Nanobody design against a Methanobrevibacter HD domain protein

The nanobody covers a patch of helices and loops on an HD domain-containing protein from Methanobrevibacter sp. An acidic stretch runs from a helix into a loop, beside a few hydrophobic side chains and a second loop bearing arginines and a serine. All structures and binding changes described here come from computer modelling of the interface, and none is measured.

Target sequence, possibly one domain of the protein: MNSVKIFNYVVNRYPKDIKTHAVRVADMCIKYGFDYMTVGLLHDIIEDTDTTLDELPEDIRIDIATLTRRSDETYFEYINRIKNNGSKRAITVKLCDINNHLNQKDTLKDSLKKRYLKAQGILNERTDINI

Starting nanobody: QVQLVESGGGLVQAGGSLRLSCAASGFTFSNARMGWYRQAPGKEREFVAAIRLRTGYTYYADSVKGRFTISRDNAKNTVYLQMNSLKPEDTAVYYCAVRLFYVSPYGLGSYYWGQGTQVTVSS

Folding the sequences together gives this model.
Amino acid sequence: MNSVKIFNYVVNRYPKDIKTHAVRVADMCIKYGFDYMTVGLLHDIIEDTDTTLDELPEDIRIDIATLTRRSDETYFEYINRIKNNGSKRAITVKLCDINNHLNQKDTLKDSLKKRYLKAQGILNERTDINI
Amino acid sequence: QVQLVESGGGLVQAGGSLRLSCAASGFTFSNARMGWYRQAPGKEREFVAAIRLRTGYTYYADSVKGRFTISRDNAKNTVYLQMNSLKPEDTAVYYCAVRLFYVSPYGLGSYYWGQGTQVTVSS
Repeated sequence: MNSVKIFNYVVNRYPKDIKTHAVRVADMCIKYGFDYMTVGLLHDIIEDTDTTLDELPEDIRIDIATLTRRSDETYFEYINRIKNNGSKRAITVKLCDINNHLNQKDTLKDSLKKRYLKAQGILNERTDINI
Repeated sequence: QVQLVESGGGLVQAGGSLRLSCAASGFTFSNARMGWYRQAPGKEREFVAAIRLRTGYTYYADSVKGRFTISRDNAKNTVYLQMNSLKPEDTAVYYCAVRLFYVSPYGLGSYYWGQGTQVTVSS
């Protein structure tokens, strides 16, 4: 894993608004390990930038691909795919992401809050994940 | 087939405004990122602005923040770029693009491009 390359993605590729979100998710993920923090930092990199999957460190590519919502998926199809097919790391990072959104209650619309709570419930159905 | 048709380019004096439009067809509205790139002669194509089609969240290059505004009209399948306080360095061909996130042999995410519209900002 290349710390300089990861830093360059955060500093040089993310828009400033997205960088703040990415850093917050990474901060929530670090207690699970540095590799969880790295996936948390980069979880939106494909969706929010021009980055291609093959530019990423090899050890995180599958989890970043898992965490990237497909153009043919509804939100809950995406969440269920993560639940059913995701690694422990991918699921954990998505839970951190959802919790970050839920912690921003002053700006969070009620319909989005309901959606995040339902997604959290679905992901917590993975009984082999004690989060 | 994905098609993107730009319009609204032209010649404008520095300090002026233009509004670019990109009419999209050939895909169902989805979790996609759509936006604008520009290329001046002899330079690499550079990012200008983008919008998530499902959420309306917007992104801007630092060089255009505060001057350009991207927006969408989902009913018309159209994305707009309002360009204010134009400078000679904004002169370029402006390309509409969409990134669709389908899994392919080449990875995740494919770009589809319009043919471009010329924006020229005179002193």

Residues are numbered sequentially along each chain, without an antibody numbering scheme. Every mutation is in the binder, and each variant is built on and compared with the best design so far.

The mutation p.Tyr102Ile replaces a CDR3 tyrosine that lies against target Ser71 and Asp72. The variant is predicted to bind the target worse, and the starting design stays. No reliable pose emerges, so the idea that the shorter isoleucine misses the ring's packing is only an inference.

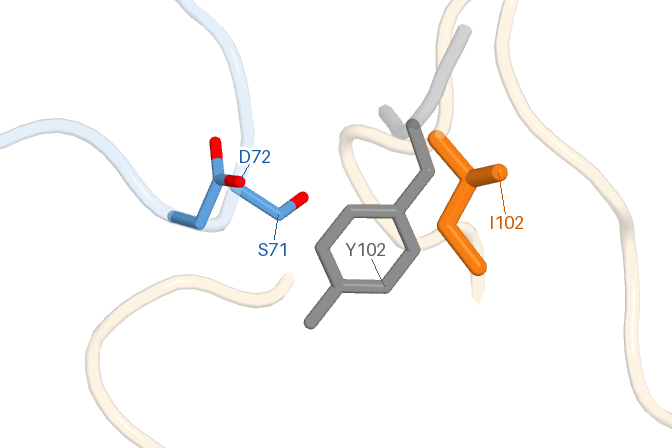
The p.Tyr102Ile variant laid onto the earlier pose near target Ser71 and Asp72, with the old side chain gray, the new one orange and target residues blue. These views use one predicted model apiece and draw its polar contacts as dashes; the text counts only contacts that most of the models share.

The next variant combines p.Tyr102Ile with p.Ser104Thr and p.Tyr106Lys, all in CDR3. Of the old residues, only Tyr102 steadily touches the target, at Ser71 and Asp72. When these mutations are introduced together, predicted binding improves, and all are carried forward. None of the new side chains makes a lasting contact, so the interface offers no explanation. Since p.Tyr102Ile fares worse alone, the gain seems to need one or both companions, perhaps through the shape of the loop.

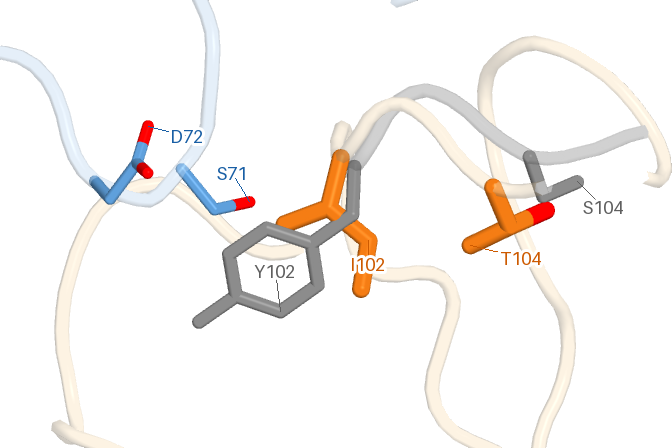
The p.Tyr102Ile and p.Ser104Thr mutations, with target Ser71 and Asp72.

In p.Leu108Thr, the CDR3 leucine that rests against target Leu53, Ala65, Thr68 and Arg70 becomes smaller and more polar. The model suggests this makes the binder far less potent at binding, and leucine stays. The variant has no dependable pose. Leucine probably covers a largely nonpolar patch that threonine is too short and polar to fill.

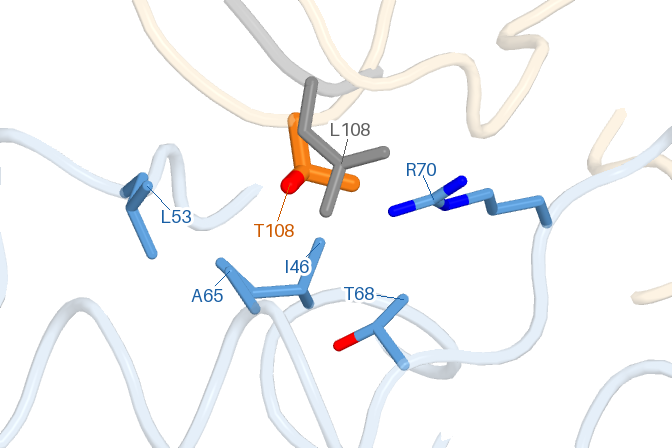
The p.Leu108Thr mutation among target Ile46, Leu53, Ala65, Thr68 and Arg70.

In CDR2, p.Arg52Asn removes an arginine that forms salt bridges with target Glu47 and Asp48. This variant is predicted to bind better and becomes the best design so far. Asn52 hydrogen bonds to the same acids, and binder Arg54 gains a salt bridge with Glu47. In CDR1, Asn31 trades its hydrogen bond to the target Arg69 backbone for one to the Ser71 backbone, while Ser30 loses its bond there. A compact, neutral residue may relieve crowding among the binder's arginines and let Arg54 reach the acid.

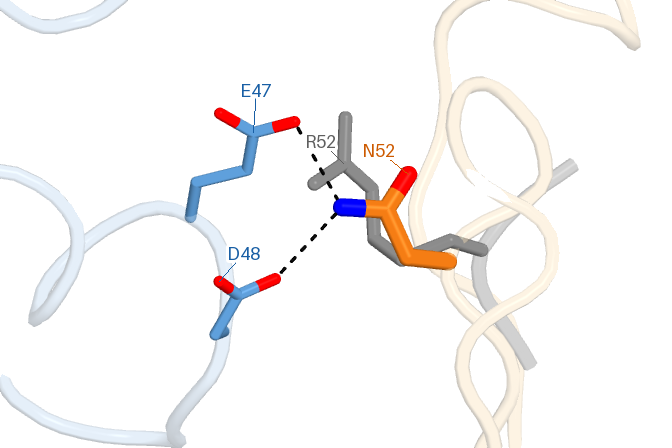
The p.Arg52Asn mutation beside target Glu47 and Asp48.

Another variant joins p.Arg33Ser in CDR1 with p.Leu100Val and p.Tyr111Trp in CDR3. Arg33 packs against target Thr49 and forms a salt bridge with Asp50, Leu100 only grazes Ser71, and Tyr111 hydrogen bonds to Asp50. With these mutations, computed binding is greatly weakened, and none is kept. The model cannot place the variant with confidence. Disturbing the partners of Asp50 is a plausible cause, but no single mutation can be blamed.

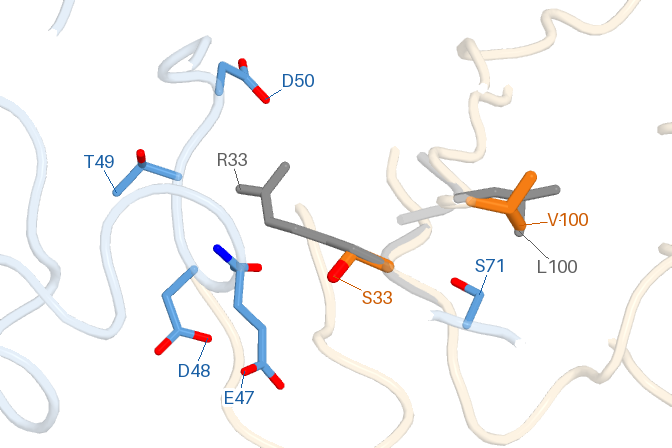
The p.Arg33Ser and p.Leu100Val mutations laid onto the earlier pose, with target Glu47 to Asp50 and Ser71.

The mutation p.Phe101Gln replaces a CDR3 ring that packs against target Ile46, Glu47 and Arg70, at a position whose backbone hydrogen bonds to Ser71. It is expected to make the binder less potent at binding, so phenylalanine remains. Gln101 keeps the backbone bonds, adds a hydrogen bond to Ser71 and touches Thr68 and Arg70, but leaves Ile46 and Glu47. Binder Arg33 and Tyr37 also lose their polar links to target Asp50. The extra hydrogen bond apparently cannot make up for the ring's fit.

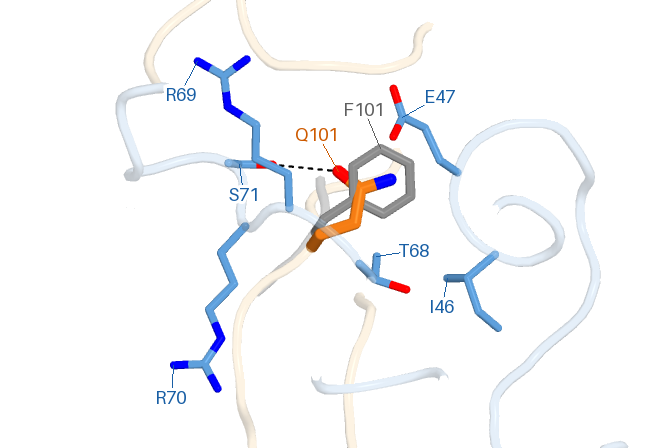
The p.Phe101Gln mutation with target Ile46, Glu47 and Thr68 to Ser71.

In CDR1, p.Phe29Ala trims a phenylalanine that has no steady contact with the target. The variant binds better in the model and is carried forward. Ala29 now lies against target Ser71, binder Asn31 switches its hydrogen bond back to the Arg69 backbone, and Arg33 bonds to the Asp48 backbone. Binder Tyr57 gains a hydrogen bond to Asp17, while Asn52 loses its bond to Asp48. Position 29 usually points into the nanobody, so removing the ring may let CDR1 settle differently against the target.

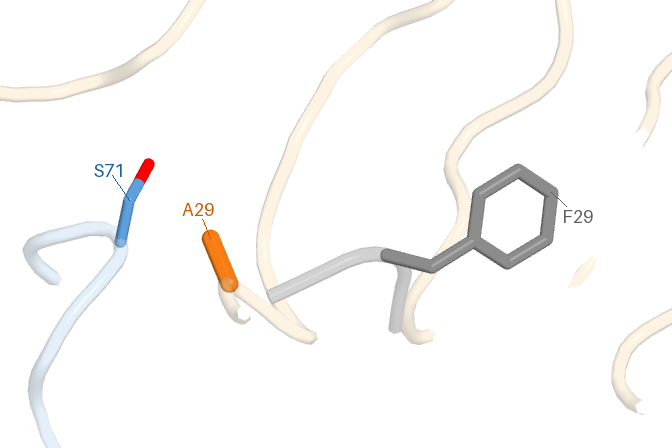
The p.Phe29Ala mutation near target Ser71, with the old binder laid onto the new pose.

With p.Phe101His, a smaller, polar ring replaces the phenyl ring that now touches target Ile46, Glu47, Thr68 and Arg70. Predicted binding is much weaker, and the mutation is dropped. His101 touches the same residues and keeps the backbone bonds to Ser71, so its own contacts do not explain the loss. Elsewhere, binder Tyr37, Tyr57 and Leu108 lose contacts with Asp50, Asp17 and Arg70, respectively. The site may prefer a nonpolar ring.

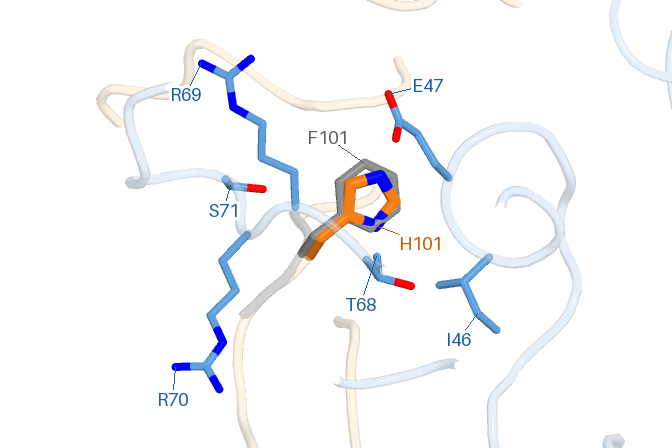
The p.Phe101His mutation with target Ile46, Glu47 and Thr68 to Ser71.

The CDR3 arginine changed by p.Arg99Gln hydrogen bonds to the backbone of target Ile46, Thr49 and Thr51. The mutation is predicted to leave the binder far less potent at binding, and arginine is retained. No trustworthy pose is found. Arginine's long, charged side chain can donate hydrogen bonds to several backbone carbonyls at once, which the shorter, neutral glutamine probably cannot match.

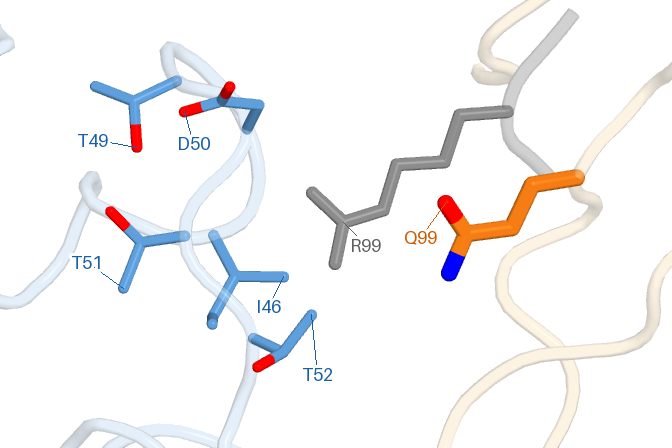
The p.Arg99Gln mutation beside target Ile46 and Thr49 to Thr52.

The mutation p.Leu108Gln puts an amide in place of the leucine, which at this stage lies against target Ala65, Thr68 and Arg70. The variant is predicted to bind far worse and is set aside. Gln108 leaves that patch for Thr52, binder Phe101 loses its packing against Arg70, and Tyr37 no longer packs against Asp50. Glutamine is longer than threonine yet also fares badly, which suggests that the position needs hydrophobic character as well as reach.

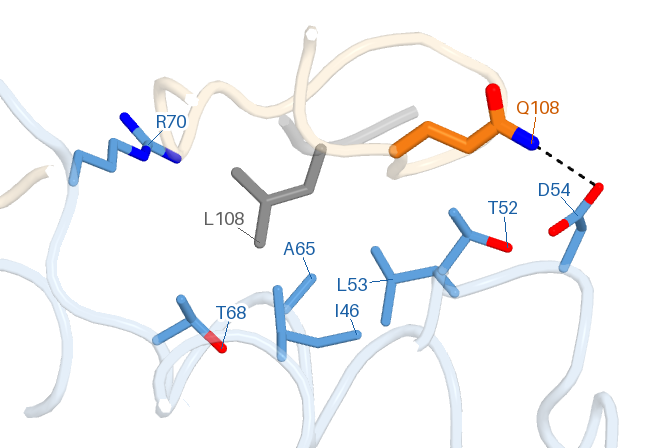
The p.Leu108Gln mutation with target Ile46, Thr52 to Asp54, Ala65, Thr68 and Arg70.

In CDR1, p.Asn31Arg replaces an asparagine that packs against target Arg69, hydrogen bonds to its backbone, and bonds through its own backbone to Ser71. When the arginine is introduced, modelled binding is sharply weakened, so asparagine stays. Arg31 gains a salt bridge with target Glu47, but it loses the bond to the Arg69 backbone and brings positive charge close to that arginine. Binder Ala29 also leaves Ser71, and Arg33 loses its bond to the Asp48 backbone. Repulsion and extra bulk probably outweigh the new ion pair.

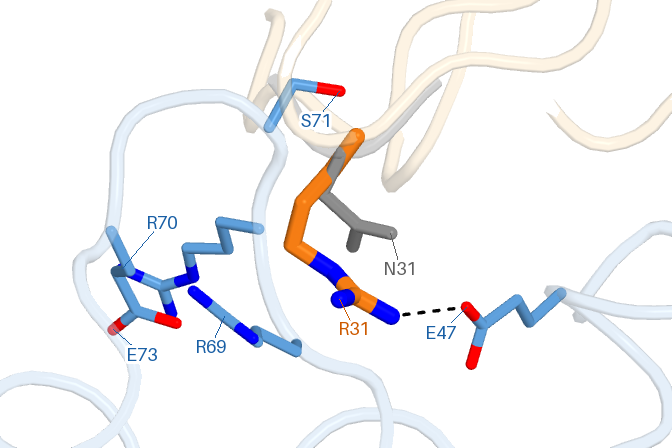
The p.Asn31Arg mutation with target Glu47, Arg69 to Ser71 and Glu73.

Toward the end of CDR3, p.Ser110Val changes a serine with no stable target contact. The model suggests this makes the binder far more potent at binding, and the variant becomes the best design so far. Val110 makes no steady contact either, although binder Leu108 now reaches target Ile46 and Phe101 leaves Thr68. These small shifts hardly account for so large a gain. Valine favors an extended backbone and may steady the loop that carries both residues.

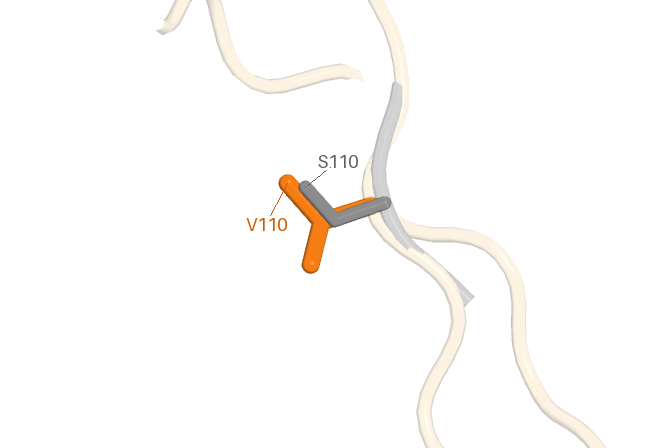
The p.Ser110Val mutation, with no target residue close enough to be drawn.

Next door, p.Tyr111Lys replaces the tyrosine that hydrogen bonds to target Asp50. The variant is expected to bind worse, and tyrosine is kept. Lys111 forms a salt bridge with Asp50, and binder Phe101 regains contact with Thr68. Binder Arg33 already pairs with this acid, so another positive charge may add little, while the flexible lysine gives up any support the ring lends CDR3.

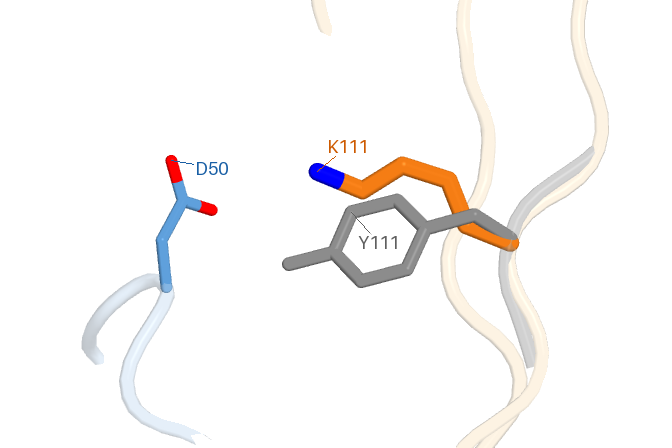
The p.Tyr111Lys mutation beside target Asp50.

The mutation p.Phe101Met offers a flexible hydrophobic chain in place of the ring lying against target Ile46, Glu47 and Arg70. With methionine introduced, predicted binding is greatly weakened, and the mutation is not taken forward. Met101 touches Ile46, Thr68 and Arg70 and keeps the backbone bonds to Ser71, but leaves Glu47, which gains a hydrogen bond from binder Asn52. Hydrophobicity alone seems insufficient, and the ring's flat, rigid shape probably matters too.

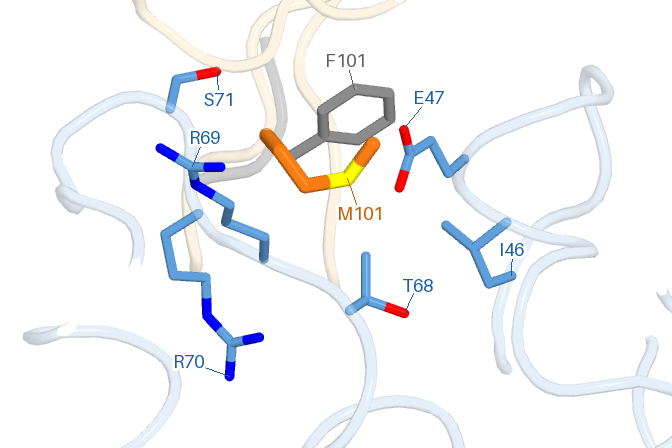
The p.Phe101Met mutation with target Ile46, Glu47 and Thr68 to Ser71.

With p.Phe101Ser, the same ring against target Ile46, Glu47 and Arg70 gives way to a small hydroxyl side chain. This is predicted to render the binder far less potent at binding, and phenylalanine stays. The variant has no convincing pose, and serine presumably leaves the ring's space empty. Every replacement tried here lacks the size, shape or nonpolar face of phenylalanine, although the contacts do not show why glutamine costs least.

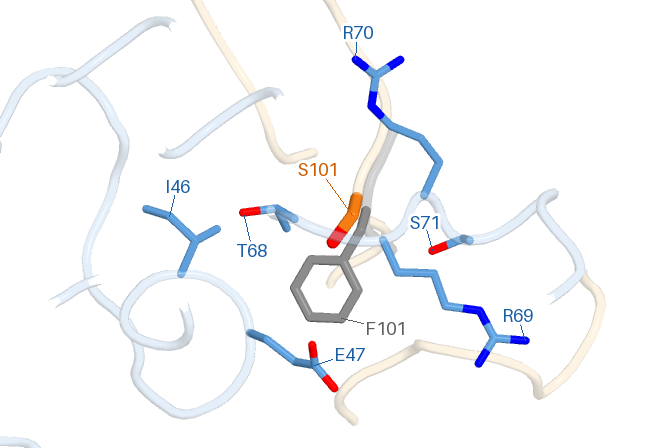
The p.Phe101Ser mutation with target Ile46, Glu47 and Thr68 to Ser71.

The best design overall carries p.Phe29Ala, p.Arg52Asn, p.Tyr102Ile, p.Ser104Thr, p.Tyr106Lys and p.Ser110Val. It is predicted to bind far better than the starting nanobody, and its interface is modelled with confidence.

Final nanobody: QVQLVESGGGLVQAGGSLRLSCAASGFTASNARMGWYRQAPGKEREFVAAINLRTGYTYYADSVKGRFTISRDNAKNTVYLQMNSLKPEDTAVYYCAVRLFIVTPKGLGVYYWGQGTQVTVSS

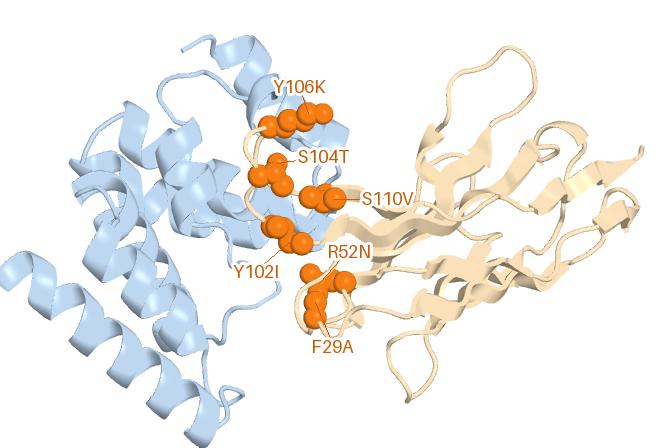
The whole final complex, with the target pale blue, the binder pale orange and the side chains that differ from the start as orange spheres.

Against this target, the predictions favor a binder anchored by CDR3. They favor phenylalanine at position 101, against target Ile46, Glu47 and Arg70 with its backbone bonded to Ser71. They also favor leucine at 108, over Ile46, Leu53, Ala65, Thr68 and Arg70, and arginine at 99, reaching the backbone of the acidic stretch. Around this core, binder Arg33, framework Tyr37 and Tyr111 hold target Asp50, and Asn31 meets the Arg69 backbone. Binder Arg54 pairs with Glu47, while Tyr57 and Tyr59 cover Pro15, Asp17, Ile18 and Asp48. Of these supporting positions, only 31 and 111 are tested singly.

The predicted gains come from the periphery: a small residue at binder position 29, a compact neutral one at 52, valine at 110, and the joint change at 102, 104 and 106. The predictions argue against polar residues at 108, against shortening and neutralizing Arg99, and against every tested substitute for Phe101. They also discourage adding positive charge just because the surface is acidic, since arginine at 31 and lysine at 111 each gain a salt bridge and still lower predicted binding.